The binder covers a patch of a glycine cleavage system H protein, from an unclassified member of the Acidobacteriota, formed by several β-strands, a connecting loop and a short helix. All structures and binding outcomes described here come from computation, not measurement.

Target sequence: MSNPSDLKYTQTHEWIRVEGTKGTVGITDFAQHELGDIVFVEAPAPGTSLSAGSPMGSVESVKAVSEVNAPLSGAVAEVNPELADHPELLNQDPYGKGWILKMTLSDPGALGGLMDAAAYEKYVAEVTH

Starting binder, 64 residues: SPDEREEARLEREIEELREEFLREYAEAEEAGDEEREDELIKDTRRRKRALRERLEEVRRRLAQ

In silico complex, binder last:
């Protein structure tokens, strides 16, 4: 699955779609493949403050647990209500229906420090080589 | 303090629930019992959510 060009990516395999001062966050197709079948997703409650690069939640599969790091600083606005009963959406549609949370960004200019799709694809190829 | 003890107890219960799930899921998978696999996932989700909610409440009190 190709990495959408309208997203920014982290070295820990999160993506963010930024629209003004708002961001939608999830994990990449690469991350969900590495985890396998996802059975639990834990996300912070709305109103929680997030710090860029720090853990904000977790994803658990039948074989592994991985922390999900905040791509940018801000506050949680909304958590995907479908994931409590349908965590497999992260496997099936990681860039669409499998979004984890939406947030309000405290510093939208920090977006420039994240990878675009081309840089992320190159990064993934290097760390898996 | 009572809240610190409750936090530790809830963290232990969450870890024990995860260990229980992994063991029982592996047994169901080995037996090819897909209905049991689904049942374990749903039950564990419900129980984990309840424990996490209690843990978050305790942590909010400790942060005050």
């Amino acid at each position: 699955m190709s990495n959408p060009s309208d997203l920014k990516y982290t070295q820990t395999h999160e993506w963010i779609r930024v629209e003004g001062t708002k961001g939608t966050v999830g994990i990449t197709d690469f991350a969900q493949h590495e985890l396998g079948d996802i059975v639990f997703v834990e996300a912070p409650a709305p109103g929680t403050s997030l710090s860029a690069g720090s853990p904000m939640g977790s994803v658990e599969s039948v074989k592994a647990v991985s922390e999900v790091n905040a791509p940018l600083s801000g506050a949680v606005a909304e958590v995907n209500p479908e994931l409590a009963d349908h965590p497999e959406l992260l496997n099936q549609d990681p860039y669409g229906k499998g979004w984890i949370l939406k947030m309000t960004l405290s510093d939208p200019g920090a977006l420039g420090g994240l990878m675009d799709a081309a840089a992320y694809e190159k990064y993934v190829a290097e760390v898996t080589h | 303090s009572p809240d610190e003890r409750e936090e530790a107890r809830l963290e232990r219960e969450i870890e024990e629930l995860r260990e229980e799930f992994l063991r029982e899921y592996a047994e169901a998978e080995e037996a090819g019992d897909e209905e049991r696999e689904d049942e374990l996932i749903k039950d564990t989700r419900r129980r984990k959510r309840a424990l996490r909610e209690r843990l978050e409440e305790v942590r909010r009190r400790l942060a005050q």

The starting binder presents two helices. On helix 1, R18 lies against target E60 and V65, F21 against target V39 and F40, and Y25 against target V62. On helix 2, I41 meets target V39, T44 meets target F40, and R45 hydrogen-bonds to the target backbone at V39 while touching F40 and P87. Binder K48 and R52 form salt bridges with target E60 and E42, respectively. Every substitution is in the binder and is made on the best design so far.

The first variant carries L22F and E37Q: a better predicted binder. On helix 1, L22 only grazes target V62, whereas the larger phenylalanine spreads across V62, K63, A64 and V65, and binder R18 gains a salt bridge to target E60. Position 37, on helix 2, has no stable contact either way. Wider coverage of the loop may help, although the substitutions are not tested separately. Both are carried forward.

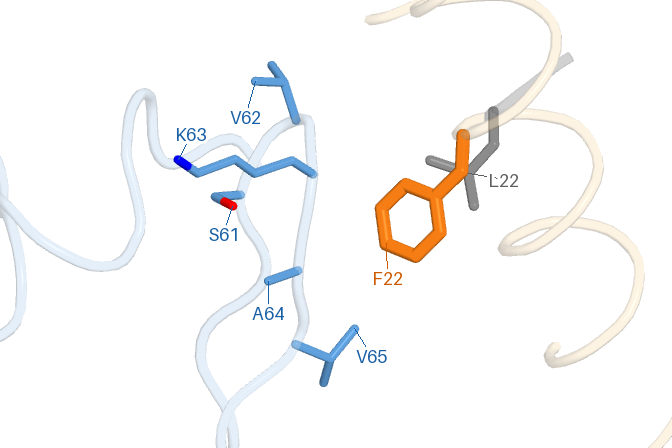
L22F beside target S61 through V65, with the old side chain gray, the new one orange and target residues blue. Dashes in these pictures mark polar contacts in a single prediction; only those that persist from model to model count as bonds in the text.

Relative to the best design so far, R18Y makes the predicted interaction much weaker. The arginine pairs with target E60 and rests against V65, while the tyrosine variant cannot be placed reliably on the target. Loss of the positive charge is a possible cause, but the new contacts are unknown.

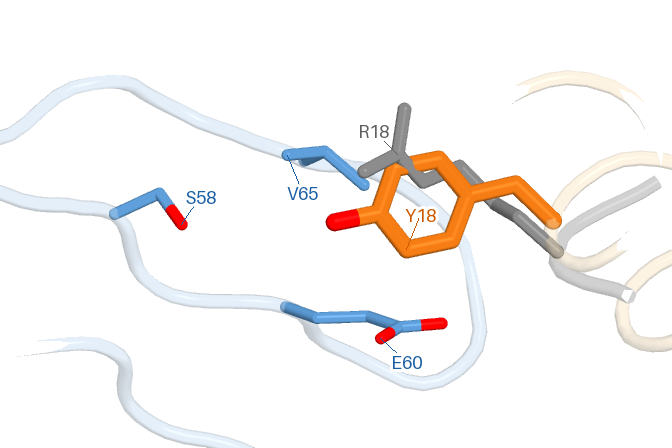
R18Y with target S58, E60 and V65.

Against the target, T44Y makes for a better binder in the prediction. In the current design, T44 on helix 2 has no lasting contact. Tyrosine reaches further, laying its ring against target V39 and hydrogen-bonding to target E60, which plausibly suits a spot where nonpolar and acidic groups adjoin. Binder F21 leaves V39, but I41 gains target V62, and R45 gains V39 and a hydrogen bond to the target backbone at A84. T44Y is retained.

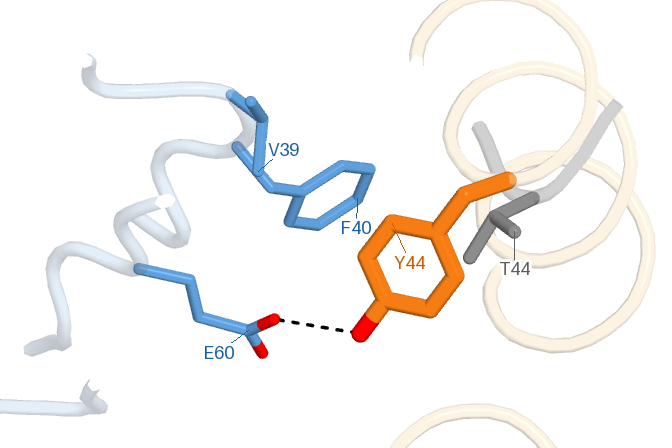
T44Y with target V39, F40 and E60.

R18H gives a worse predicted binder. Here R18 only brushes target E60 and V65, and the shorter, mostly uncharged histidine brushes E60 alone. Binder F21 and I41 lose target V62, and R45 loses its bond to target A84. Arginine may therefore support the fit even when its own contacts are light.

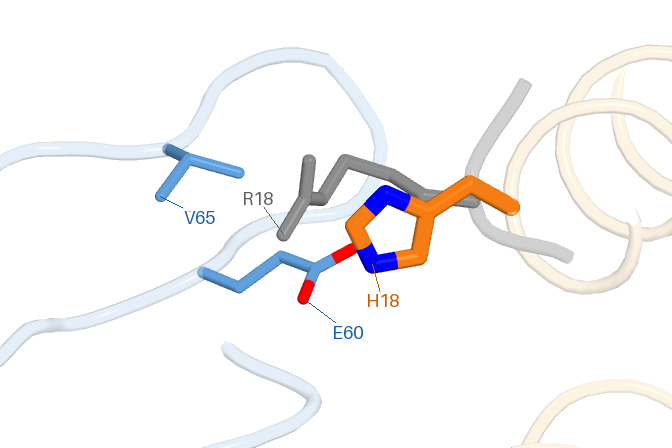
R18H with target E60 and V65.

With Y25L, the modelled interaction becomes much weaker. Tyrosine sits firmly against target V62, which leucine scarcely reaches. Binder F21 also loses V62, and F22 loses target K63 and A64. Helix 1 appears to loosen from the loop, and a new salt bridge between binder R45 and target E88 does not compensate.

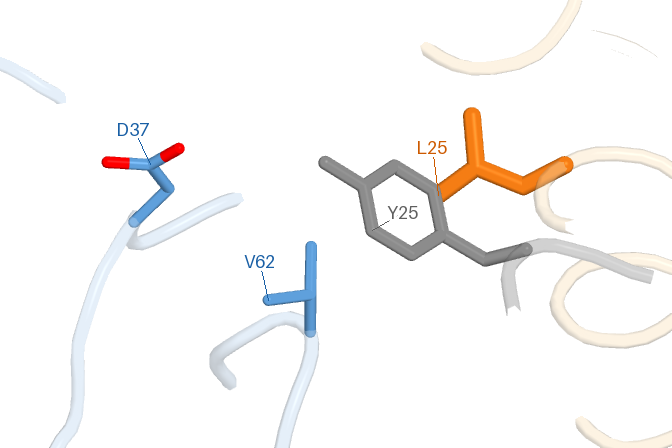
Y25L with target D37 and V62.

Together, Y25V and R52K make for an essentially unchanged binder in the prediction. Valine keeps the contact with target V62, so a ring is not required for it. Lysine, on helix 2, preserves the salt bridge to target E42 while its nonpolar contact shifts from E42 to F40, and binder F21 regains target V39. The main interactions survive, and neither substitution is adopted.

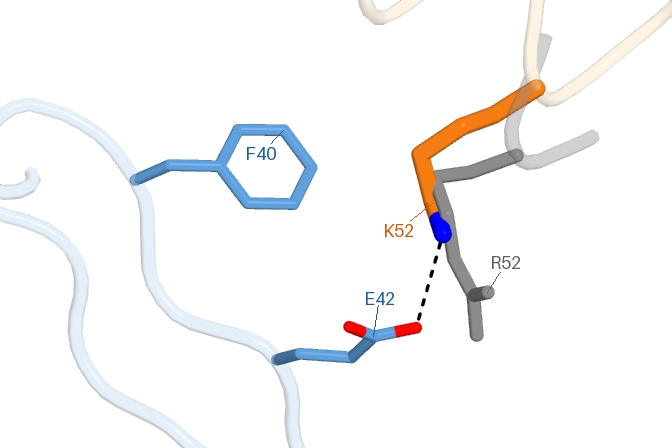
R52K with target F40 and E42.

R45F with K48A yields a worse predicted binder. Phenylalanine stays against target D85 and P87 but cannot reproduce the arginine's hydrogen bonds to the target backbone at V39, A84 and D85. Alanine gives up the lysine's contact with target F40 and its salt bridge to E60, although binder R52 now pairs with E60. Either loss could be responsible.

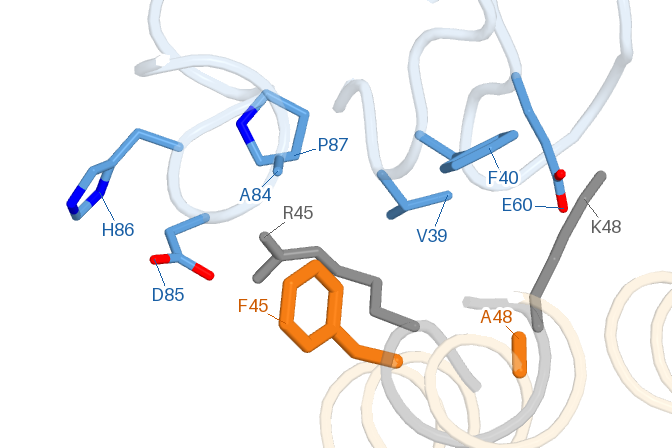
R45F and K48A with target V39, F40, E60 and A84 through P87.

Compared with the best design so far, R18F with E56T weakens the computed interaction. Phenylalanine settles against target V65 but offers no charge to E60. Binder F21 trades target V62 for V39, I41 loses V62, and F22 loses target A64. Position 56, on helix 2, has no persistent contact before or after. The result resembles the other replacements of R18, though E56T may contribute.

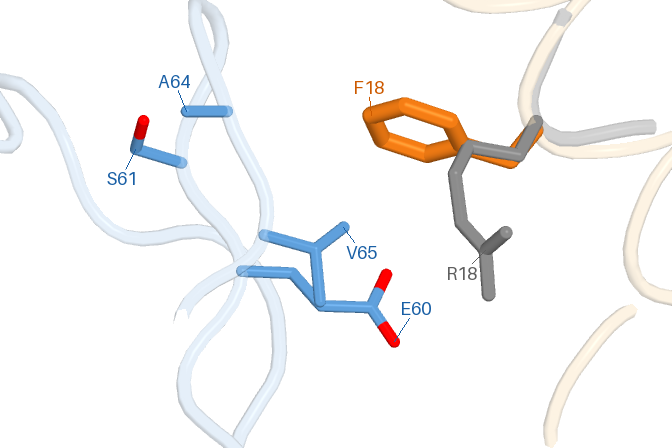
R18F with target E60, S61, A64 and V65.

F22Y combined with R45L makes for a binder predicted to be about as good. Tyrosine keeps target V62 and exchanges the contacts with K63 and A64 for hydrogen bonds to E60 and the S61 backbone. Leucine loses the arginine's backbone bonds but lies against target F40, D85 and P87. Gains at one position may offset losses at the other, and the pair is not kept.

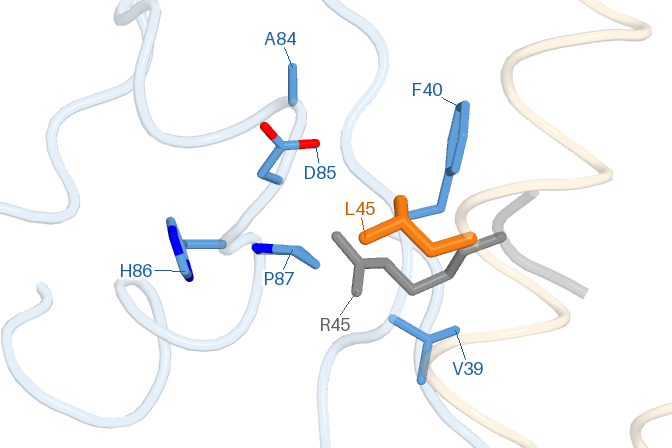
R45L with target V39, F40 and A84 through P87.

R18G with Y25W produces a far worse predicted binder. Glycine has no side chain to offer target E60 or V65, while tryptophan still meets target V62. Binder F21 loses V62, and F22 loses target K63 and A64. The missing arginine, the flexibility of glycine in a helix and the bulk of tryptophan are all possible causes.

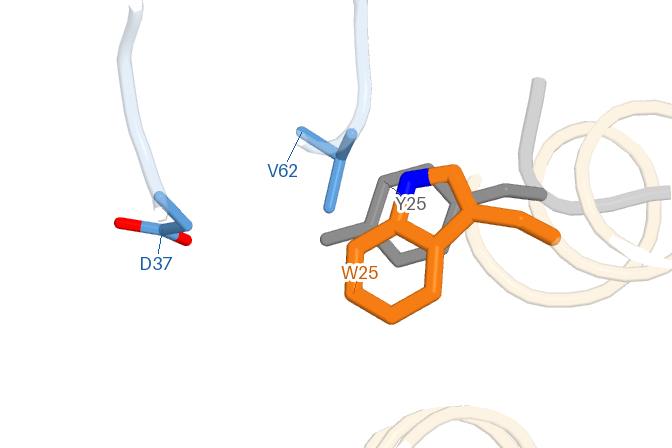
Y25W with target D37 and V62.

F22V and Y25H together make the predicted interaction stronger. Valine only skims target V62 and abandons K63 and A64, while histidine maintains the contact with V62. Binder R18 now hydrogen-bonds to the target backbone at S61 and V62, and F21 regains target V39, although I41 loses V62 and R45 loses its bond to target A84. The smaller side chains may let the arginine approach the loop, but neither can be credited alone. This variant becomes the best design so far.

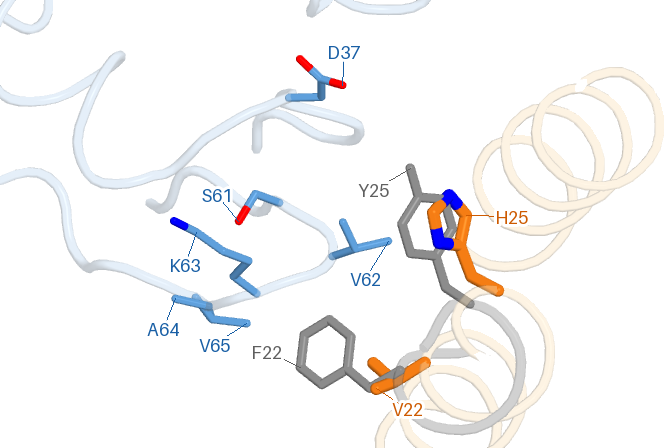
F22V and Y25H with target D37 and S61 through V65.

H25Y with R45Y makes for a worse binder in the model. The restored Y25 keeps target V62 and adds a hydrogen bond to target D37. Y45 rests against target F40 and A84 but lacks the arginine's bond to the V39 backbone and its contact with P87. Binder R49 also loses its bond to target A84. These losses on helix 2 may outweigh the added bond.

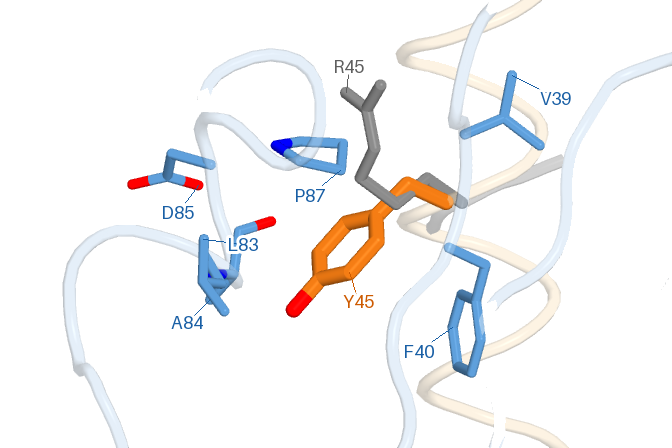
R45Y with target V39, F40, L83, A84, D85 and P87.

R45H alone gives a far worse predicted binder. Histidine keeps target F40 and P87 but hydrogen-bonds to the backbone at A84 instead of V39, and binder K48 fits less closely against target E60. Arginine's charge and its reach to V39 may matter, although these modest contact changes do not explain the size of the drop.

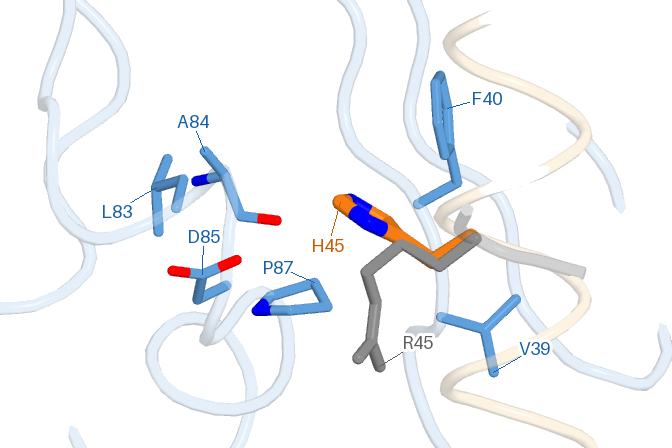
R45H with target V39, F40, L83, A84, D85 and P87.

R52Y leaves the computed interaction weaker. Tyrosine touches target F40 and E42 but cannot form the arginine's salt bridge to E42. Binder F21 loses target V39, and R45 loses F40. Since lysine was tolerated here alongside Y25V, positive charge is probably the useful feature.

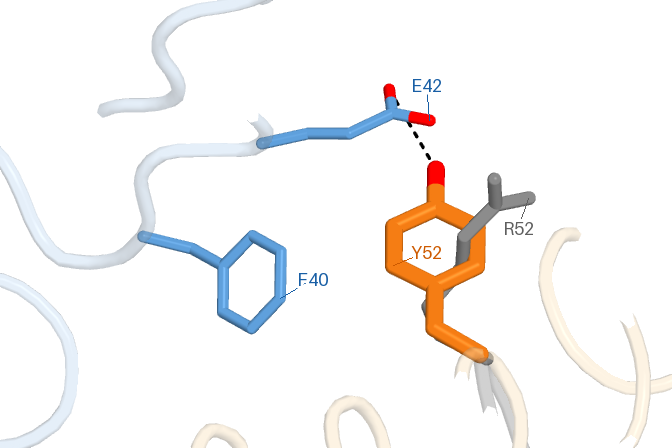
R52Y with target F40 and E42.

Against the target, R45K makes for a worse predicted binder. Lysine retains the charge and touches target V39 and P87, but it leaves F40 and bonds to the backbone at D85 instead of V39. Charge alone thus seems insufficient, and the shape and hydrogen-bonding geometry of the guanidinium group may count as well.

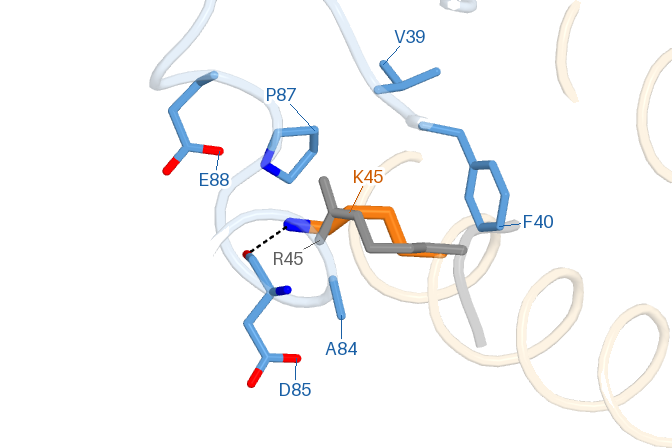
R45K with target V39, F40, A84, D85, P87 and E88.

F21R results in a worse predicted binder. The phenylalanine spans target V39 and V62, whereas arginine pairs with target E60 and bonds to the V62 backbone. Meanwhile binder R18 loses its bonds to the loop backbone, and Y44 loses V39. The new arginine appears to compete with R18 while removing nonpolar cover from the valines.

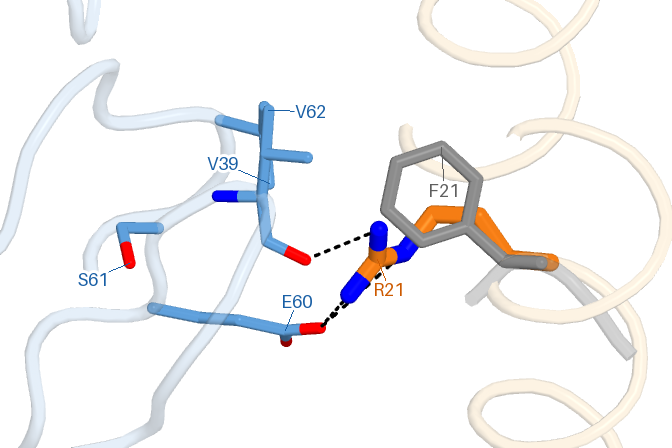
F21R with target V39, E60, S61 and V62.

Relative to the best design so far, I41L with R49E weakens the predicted interaction. Leucine preserves the contact with target V39. On helix 2, R49 bonds to the target backbone at A84 and pairs with D85, but glutamate does neither and only grazes target F40. Placing a negative charge near D85 is the likelier cause, though it is not isolated.

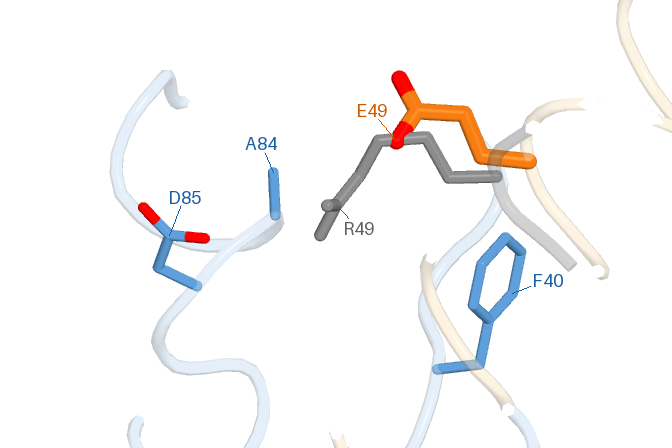
R49E with target F40, A84 and D85.

R18I makes for a far worse binder in the prediction. The arginine now pairs with target E60, bonds to the S61 and V62 backbone and lies along V65. The short, nonpolar isoleucine holds none of these contacts, and binder F21 loses target V39. As with the earlier replacements, this suggests a need for both length and positive charge.

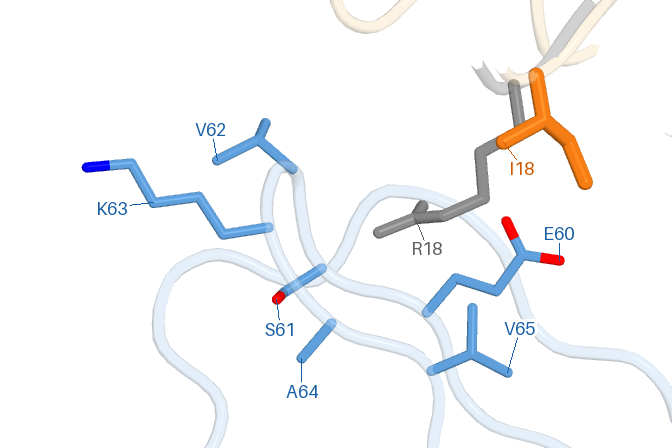
R18I with target E60 through V65.

K48Y gives a far worse predicted binder. Lysine lies along target F40 and E60 and forms a salt bridge with the latter, while tyrosine keeps only F40. Neighboring contacts rearrange, with binder R18 losing target V65, F21 losing V39 and R45 losing F40. The lost charge pair and the bulkier ring probably both contribute.

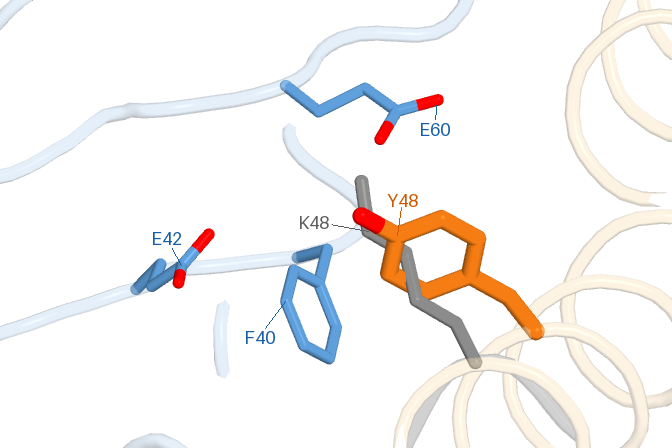
K48Y with target F40, E42 and E60.

The best design overall is the F22V and Y25H variant, which differs from the start by L22V, Y25H, E37Q and T44Y. It is predicted to bind far better than the starting design, and its interface is modelled with confidence.

Final binder: SPDEREEARLEREIEELREEFVREHAEAEEAGDEERQDELIKDYRRRKRALRERLEEVRRRLAQ

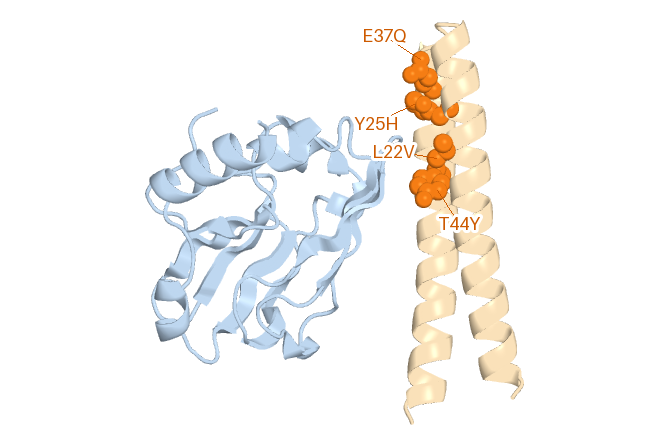
The final complex, with the target pale blue, the binder pale orange and side chains that differ from the start as orange spheres.

For this target, the predictions favor a nonpolar center flanked by long, positively charged side chains. At the center, binder F21 and I41 cover target V39, with F21 also reaching V62, and Y44 combines contact with V39 and a hydrogen bond to E60. Valine at binder position 22 and histidine at 25 are favored as a pair beside the V62 loop.

Around this center, the predictions favor binder R18 for target E60 and the loop backbone, R45 for the V39 backbone, F40 and P87, and K48 for E60. Binder R49 suits target A84 and D85, and a basic residue at 52 suits target E42. Binder E56 remains close to the like-charged E42, with no variant testing its replacement alone. The changes to avoid are replacing R18, putting aromatic rings at 48 or 52, histidine or lysine at 45 and arginine at 21, and probably an acid at 49. Leucine at 25 is also disfavored, at least alongside F22.